# Fitting a nanobody to the helical face of VapC

A tryptophan sits among leucines, alanines, prolines and arginines on a mostly helical face of the bacterial ribonuclease VapC. This face is the site for a nanobody (VHH) binder.

Target sequence: MKYLLDTVVVSEPARPAPDPRAIAWLAAQSPYDLAISALTVGEIQKGIALLPSGRRRTGLEAWLANDLPRQFTGRLLAVDEAVARAWGRLSAAEQRRGRPVPVIDGLLLGTAQVHDLALVTRNEAHFAGRGVPLVNPYSH

Starting nanobody: QVQLVESGGGLVQPRGSLRLSCAASGFTLIFPIKSWYRQAPGKEREMVSTIDIIDGTTNYSDSVKGRFTISRDNAKNTVYLHMNSLKPEDTAVYYCNARAGDINPWGQGTQVTVSS

Modelled complex:
């Protein structure tokens, strides 16, 4: 495992008009190098629940329930005690620096720290300088 | 790396049928658009069919509508192209792709030859 994908990156292939740079980056990776957080599953579930009823929503529910977890078997990372402690330390440090981090983002950073992963995100500037290596597959 | 391996090609008589398979490895399940393309000698690669594996939405080129059917088996990580009423003009190397033909590595493909 090398990379922790954020919600935007893992969701990119399912968008109506995916960014080809992010798609190319994802397609080039070994499946064993990529991980997601349980928080990312939760964020995707929220997005699906906000969709109107229909074939697309039903298909996405089945995909999230069956296909995505199977693709990430052994690489779907829990928010456990180690991650929570890492989040608490990072959150306090960033607050003291006048740069408070939103809870979900801080938990994602804590997950990356515990598992020694780079965070793969479109929002590189938001996460920069917070103690986690970054990859932005949307940039050149 | 996403890898797609085409199989099931061969020599077939006109009006015959054939089923192509596209076996995938890597992160193909997070790439919901699956595609078949073909390339005849001296011609450009052209889209044949697409499927969105999330909601089952399909598209076909005009040259194959009503004769070809794209389908998927997500448990096997496999996409199929069911080809019926084959014509000599369908003779080509057939390629599958996990994206709608954007930036991809192409496989070796599978040869389909319809005798005249």
């Amino acid at each position: 495992m090398k990379y922790l994908l954020d919600t935007v990156v893992v969701s990119e292939p399912a968008r109506p008009a995916p960014d080809p740079r992010a798609i190319a980056w994802l397609a080039a990776q070994s499946p064993y190098d990529l991980a997601i957080s349980a928080l990312t599953v939760g964020e995707i579930q929220k997005g699906i629940a906000l969709l109107p009823s229909g074939r697309r929503r039903t298909g996405l529910e089945a995909w999230l329930a069956n296909d995505l977890p199977r693709q990430f078997t052994g690489r779907l990372l829990a928010v456990d005690e180690a991650v929570a402690r890492a989040w608490g330390r990072l959150s306090a440090a960033e607050q003291r620096r006048g740069r408070p981090v939103p809870v979900i983002d801080g938990l994602l950073l804590g997950t990356a720290q515990v598992h020694d992963l780079a965070l793969v995100t479109r929002n590189e500037a938001h996460f920069a300088g917070r103690g986690v290596p970054l990859v932005n597959p949307y940039s050149h | 790396q996403v890898q797609l391996v085409e199989s099931g090609g061969g020599l077939v008589q006109p009006r015959g049928s054939l089923r192509l398979s596209c076996a995938a490895s890597g992160f193909t399940l997070i790439f919901p658009i699956k595609s078949w393309y073909r390339q005849a000698p001296g011609k450009e690669r052209e889209m044949v069919s697409t499927i969105d594996i999330i909601d089952g939405t399909t598209n076909y080129s005009d040259s194959v509508k009503g004769r070809f059917t794209i389908s998927r088996d997500n448990a096997k990580n496999t996409v199929y192209l069911h080809m019926n009423s084959l014509k000599p003009e369908d003779t080509a190397v057939y390629y599958c792709n996990a994206r709608a033909g954007d930036i991809n590595p192409w496989g070796q493909g599978t040869q389909v030859t319809v005798s005249s």

Every structure and every effect on binding here comes from computational prediction, not measurement. Numbering runs sequentially along each chain rather than following an antibody scheme.

At the start, the binder's CDR1 loop lies across target P13, L26, L34 and Q71, while CDR2 meets the helical stretch bearing target R55, R56 and the tryptophan, W63. All mutations are in the binder, each made on the best design so far.

## Trial 1: D55N

What happens when a CDR2 aspartate becomes its neutral amide?

Result: D55N is predicted to impair binding severely. D55 forms a salt bridge with target R56 and a backbone hydrogen bond to target R55, whereas the mutant has no reliable pose. Asparagine keeps the shape, so the lost charge probably matters in this starting arrangement.

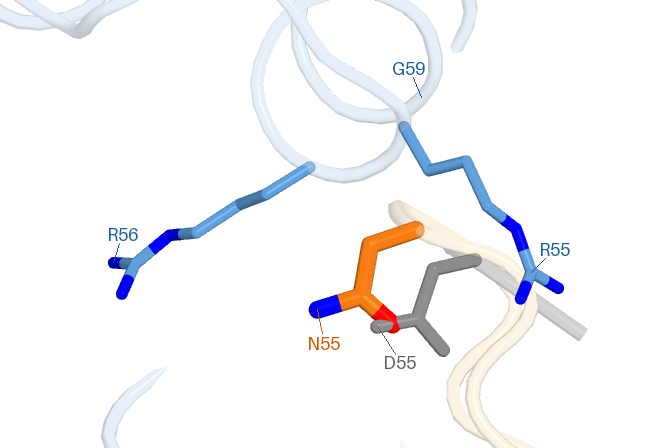
D55N, with the old side chain gray, the new one orange and target R55, R56 and G59 blue. Dashes in these pictures mark polar contacts in a single prediction; some don't hold up in repeat predictions, and the text doesn't count them.

## Trial 2: F31S

How does serine compare with phenylalanine at this CDR1 position?

Result: F31S is expected to be a much weaker binder. The ring rests on target P13, I23, L26 and A27, and without it the binder cannot be placed with confidence. A small polar side chain likely leaves this nonpolar patch uncovered.

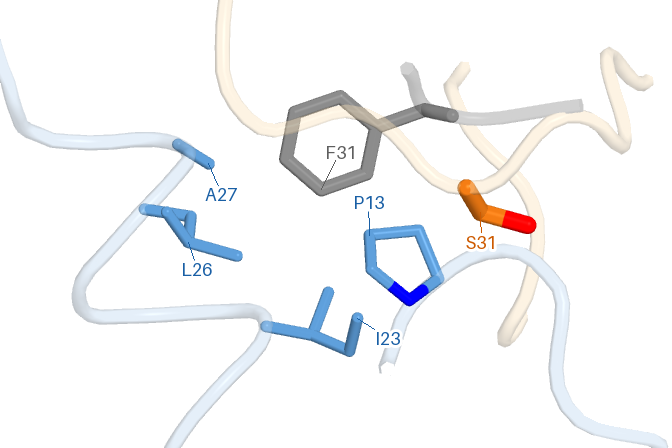
F31S laid onto the earlier pose, with target P13, I23, L26 and A27.

## Trial 3: D55T

What does threonine do in place of the CDR2 aspartate?

Result: Predicted affinity decreases with D55T. Threonine still touches target R56 but loses the salt bridge and the contacts with target R55. Binder L29 also loses its backbone hydrogen bonds. This again suggests a role for charge, though the contacts do not explain why threonine costs less than asparagine.

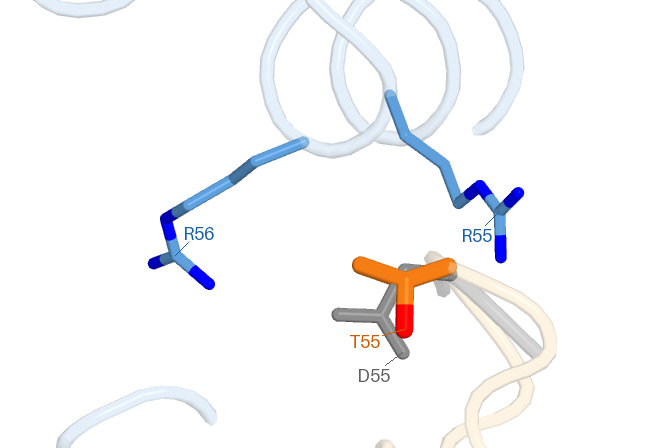
D55T beside target R55 and R56.

## Trial 4: I54L

What follows from exchanging a CDR2 isoleucine for its isomer?

Result: I54L sharply decreases predicted affinity. I54 nestles against target R56, G59, L60 and W63, while the leucine version finds no dependable pose. Both residues are hydrophobic and equal in size, so the position of the branch appears to matter.

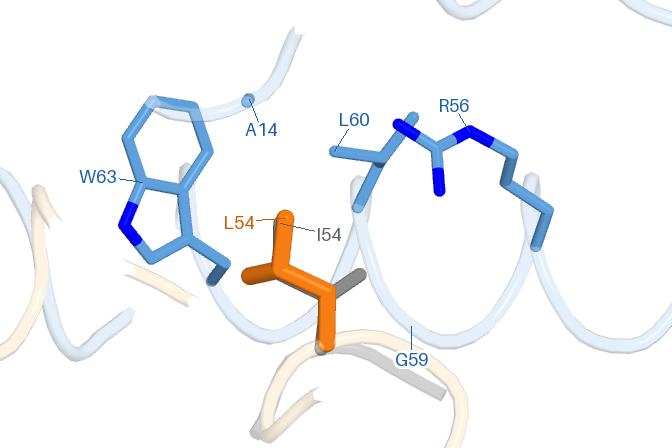
I54L among target A14, R56, G59, L60 and W63.

## Trial 5: I30F

How does an aromatic ring fare at CDR1 position 30?

Result: I30F is expected to be a weaker binder. Isoleucine only grazes the target, whereas phenylalanine presses against target P13, L26 and L34. However, binder F27 loses target L34, and the loop's hydrogen bonds rearrange. The ring may gain its contacts at its neighbours' expense.

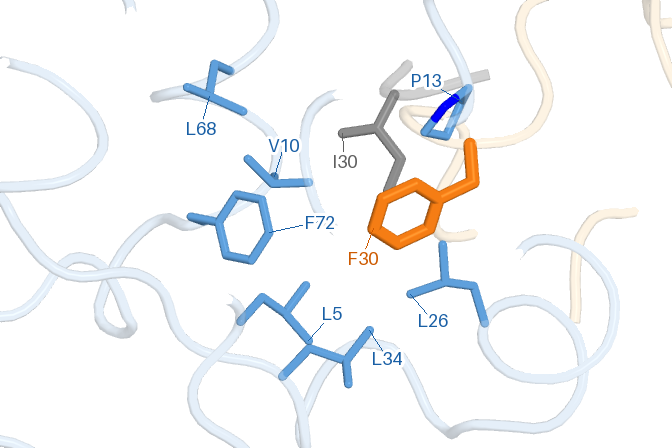
I30F with target residues including P13, L26, L34 and F72.

## Trial 6: P32S

What happens when the CDR1 proline becomes serine?

Result: P32S is predicted to impair binding greatly. Proline lies against target P13 and A14, and the serine variant has no convincing placement. Serine may give up that packing and loosen the loop while offering nothing in return.

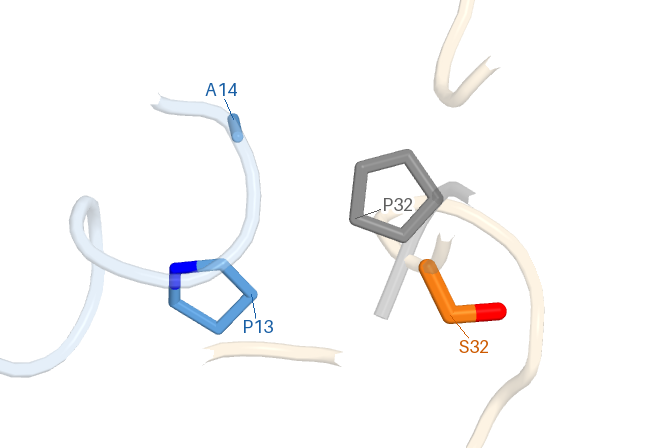
P32S superimposed on the earlier pose, beside target P13 and A14.

## Trial 7: P32R

What if the same proline becomes arginine?

Result: P32R is predicted to improve binding and replaces the starting sequence as the best design so far. Packing against target P13 and A14 gives way to hydrogen bonds with the backbone of target A14 and R15. These plausibly outweigh the nearby positive charge of target R56.

The pose also shifts. Binder T28 takes over from L29 in hydrogen bonding to target Q71, binder L29 settles against target W63, and binder F31 leaves target P13.

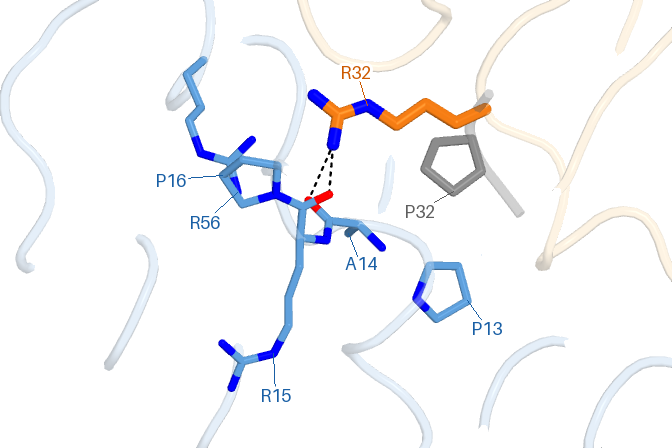
P32R with target P13, A14, R15, P16 and R56.

## Trial 8: D55Y

With binder R32 in place, how does tyrosine fare at CDR2 position 55?

Result: D55Y leaves predicted affinity about the same and is not kept. A backbone hydrogen bond to target R55 is exchanged for packing against target P16 and R56. D55 has no salt bridge in the shifted pose, which may explain why its charge is now dispensable.

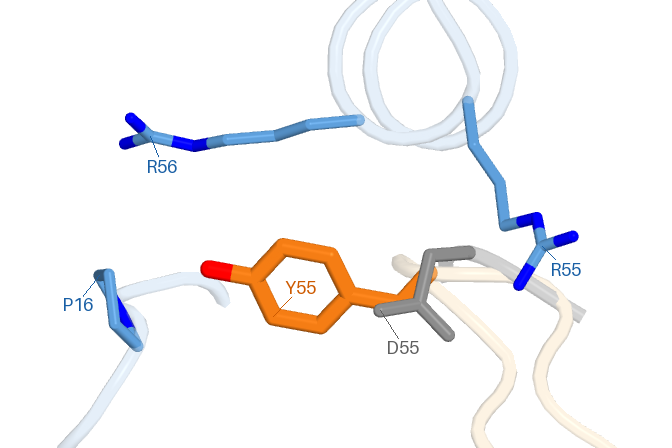
D55Y near target P16, R55 and R56.

## Trial 9: L29Y

What is the effect of enlarging this CDR1 leucine to tyrosine?

Result: L29Y is expected to bind about equally well, so leucine stays. Tyrosine retains contact with target W63, L68, Q71 and F72 and also reaches V10 and P13. Meanwhile, binder framework residues N74 and N77 lose contacts with target R70, perhaps cancelling the gain.

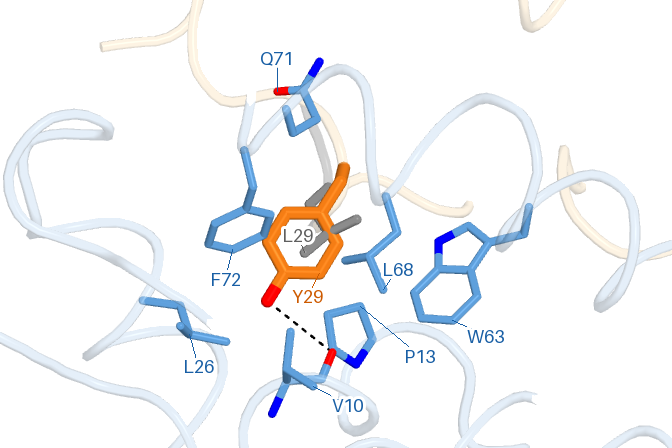
L29Y with target residues including V10, P13, W63 and F72.

## Trial 10: L29I

How does isoleucine compare at the same position?

Result: Predicted affinity increases with L29I, which is carried forward alongside P32R. Isoleucine keeps target W63, L68 and Q71 but gives up F72. Binder I29 and G26 gain backbone hydrogen bonds to target Q71, while binder T28 loses a hydrogen bond to it. Branching nearer the backbone may seat the loop better around this glutamine.

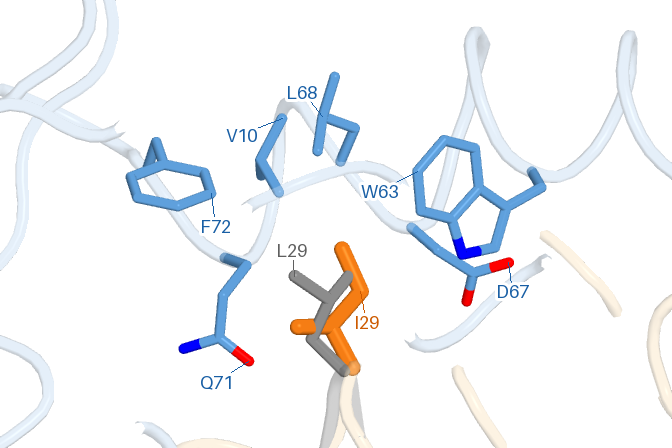
L29I with target residues including W63, L68, Q71 and F72.

## Trial 11: I53P

What does proline do at CDR2 position 53?

Result: I53P is expected to be a far weaker binder. I53 has no lasting contact with the target, yet the mutant cannot be docked reliably. Proline restricts the backbone and removes its amide hydrogen, so it may distort the loop that presents binder I54.

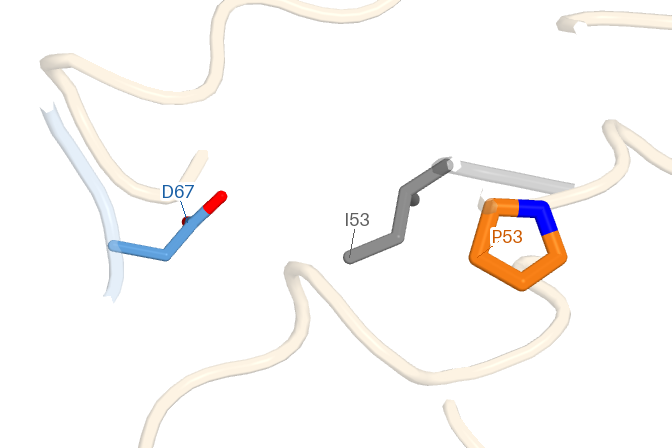
I53P laid onto the earlier pose, with target D67.

## Trial 12: I54D

How does a negative charge fare at CDR2 position 54?

Result: Predicted affinity decreases steeply with I54D. In the current pose, I54 contacts target A14, L60 and W63, and aspartate yields no trustworthy complex. Despite the arginines nearby, this spot is nonpolar, and burying a carboxylate there is probably costly.

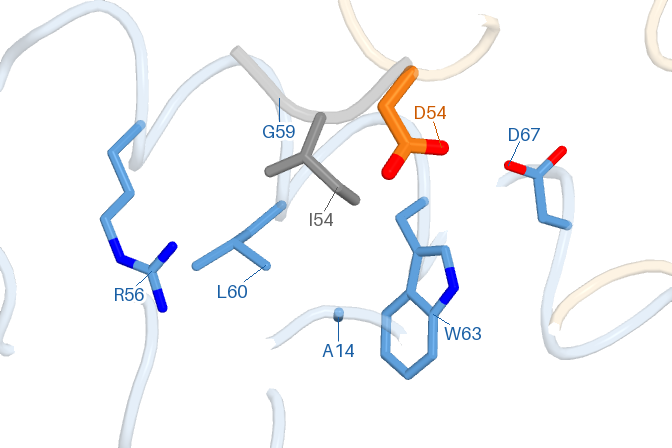
I54D with target residues including A14, R56, L60 and W63.

## Trial 13: R32E

What happens when the charge at CDR1 position 32 is reversed?

Result: R32E is predicted to impair binding severely. R32 sits near target R56, so an acid might seem attractive, but the mutant has no well-defined pose. Glutamate's side chain cannot donate hydrogen bonds to the backbone of target A14 and R15, which likely matter more than the neighbouring charge.

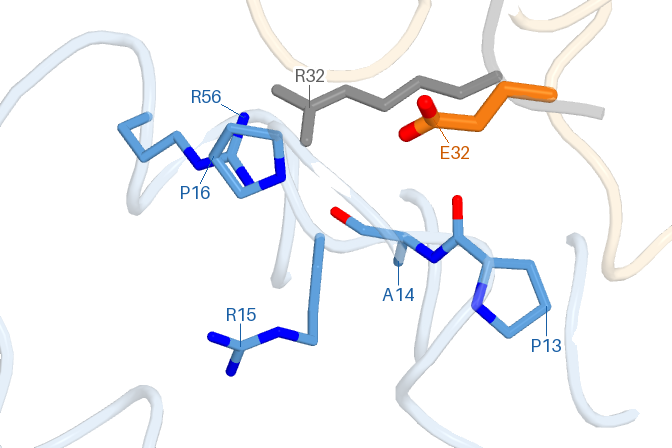
R32E with target P13, A14, R15, P16 and R56.

## Trial 14: I53Y

How does tyrosine compare with isoleucine at CDR2 position 53?

Result: I53Y greatly decreases predicted affinity. Isoleucine has no persistent target contact to lose and the mutant's placement is uncertain, so contacts do not explain the result. Taken with I53P, it suggests that I53 supports the loop's shape.

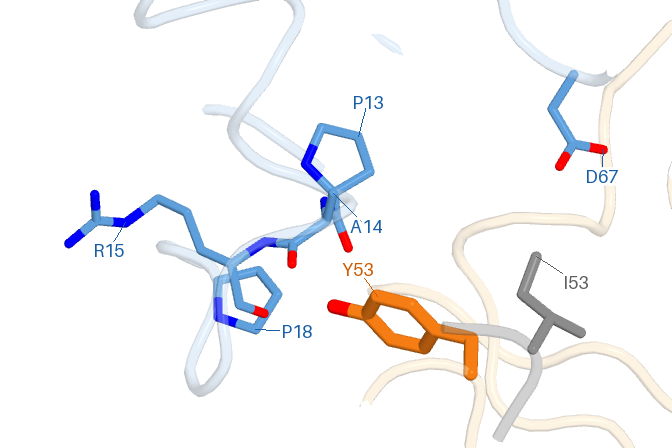
I53Y superimposed on the earlier pose, with target P13, A14, R15, P18 and D67.

## Trial 15: F27L

What follows from trading this CDR1 ring for leucine?

Result: F27L is expected to be a stronger binder and joins the best design so far. Phenylalanine touches target L26, P31, L34, Q71 and F72, whereas leucine touches only target A27 and P31. Elsewhere, binder I30 gains target P13 and binder N74 gains target N66. The smaller side chain may let the surrounding interface settle more closely.

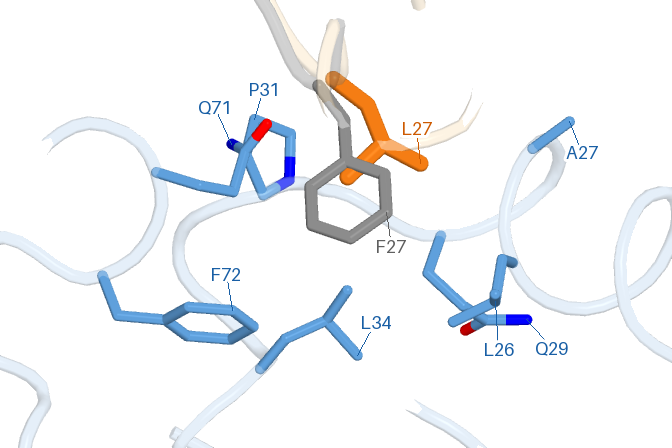
F27L with target residues including L26, A27, P31 and L34.

## Trial 16: T57S

What does removing a methyl group from this CDR2 threonine do?

Result: Predicted affinity is essentially unchanged by T57S, and threonine stays. Either residue merely brushes target R55, so the methyl group probably contributes little.

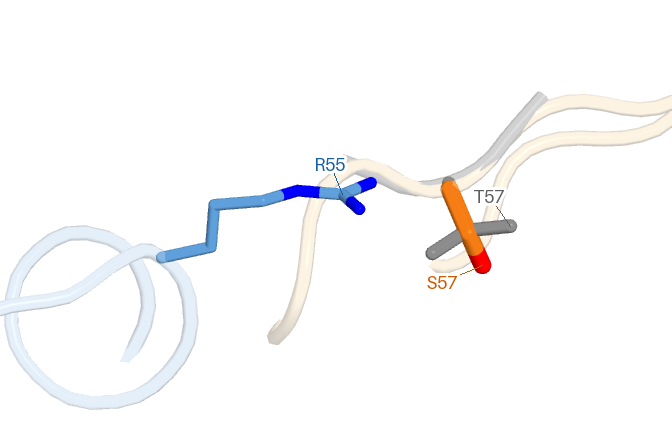
T57S beside target R55.

## Trial 17: G56L

What happens when the CDR2 glycine acquires a leucine side chain?

Result: G56L is predicted to improve binding and is carried forward. Glycine's backbone hydrogen bond to target R55 is replaced by packing against target R55, T58 and G59. Target G59 has no side chain, so leucine can probably lie close to the helix there and bury more surface.

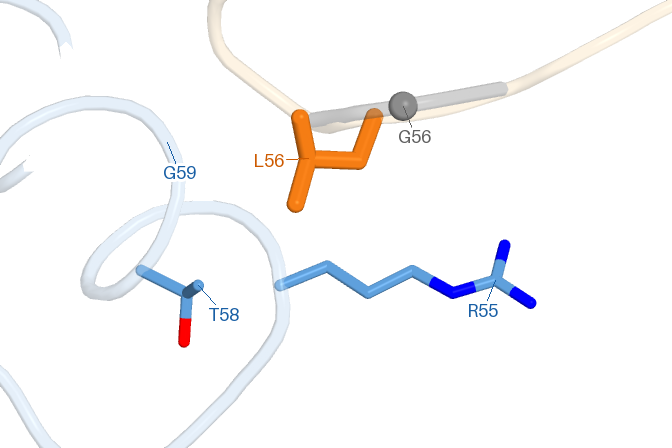
G56L with target R55, T58 and G59.

## Trial 18: I54Q

How does neutral, polar glutamine fare at CDR2 position 54?

Result: I54Q is expected to be a much weaker binder and is not kept. Glutamine still meets target A14 and L60 but loses W63, and the contacts of binder L27 shift. Together with I54L and I54D, this suggests that the spot needs both isoleucine's shape and its nonpolar surface.

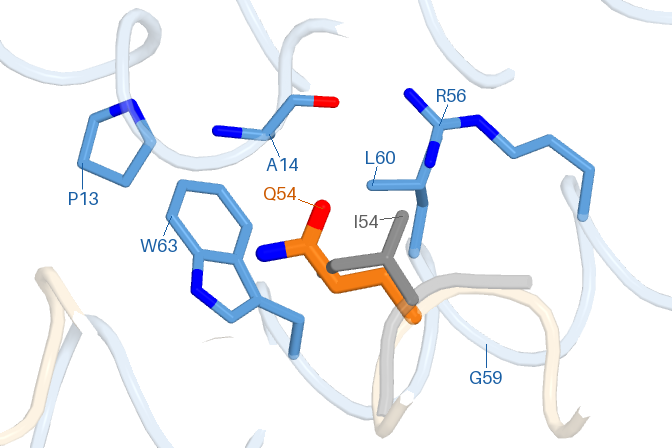
I54Q with target residues including A14, L60 and W63.

## The final design

The best design overall combines F27L, L29I, P32R and G56L. It is expected to be a far stronger binder than the start, and its interface is modelled with confidence.

Final nanobody: QVQLVESGGGLVQPRGSLRLSCAASGLTIIFRIKSWYRQAPGKEREMVSTIDIIDLTTNYSDSVKGRFTISRDNAKNTVYLHMNSLKPEDTAVYYCNARAGDINPWGQGTQVTVSS

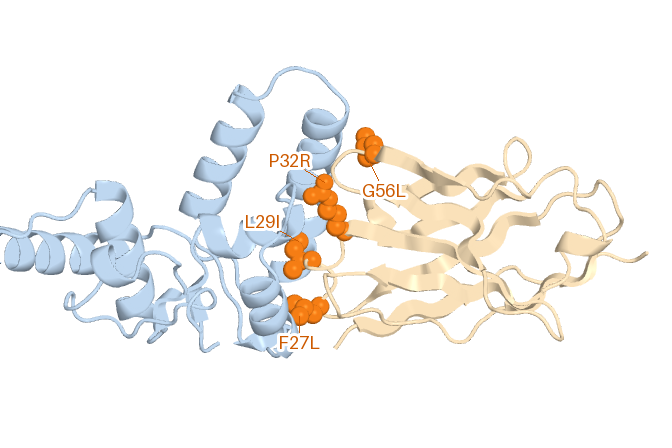
The whole final complex, with the target pale blue, the binder pale orange and the side chains that differ from the start as orange spheres.

## What this target wants from a binder

The predictions favor well-fitted aliphatic side chains around target W63: isoleucine at binder position 54, beside target A14 and L60, and isoleucine at binder position 29, beside target L68. They also favor leucine at binder position 27, against target A27 and P31, and at binder position 56, over target T58 and G59.

Polar contacts frame this packing. Binder position 32 does best with arginine, a long hydrogen bond donor that reaches the backbone of target A14 and R15. The CDR1 backbone engages target Q71. In the binder framework, R72 forms a salt bridge with target D67, and N74, A75 and N77 meet target R70, although no trial mutates these positions.

The predictions argue against leucine or polar residues at binder position 54, serine or glutamate at 32, and proline or tyrosine at 53. In the starting pose they also favor keeping binder F31 and D55, though the aspartate appears replaceable once its salt bridge is gone. Added aromatic bulk at binder positions 29 and 30 touches more of the target without increasing predicted affinity, so a mutation is best judged by what happens to the whole interface.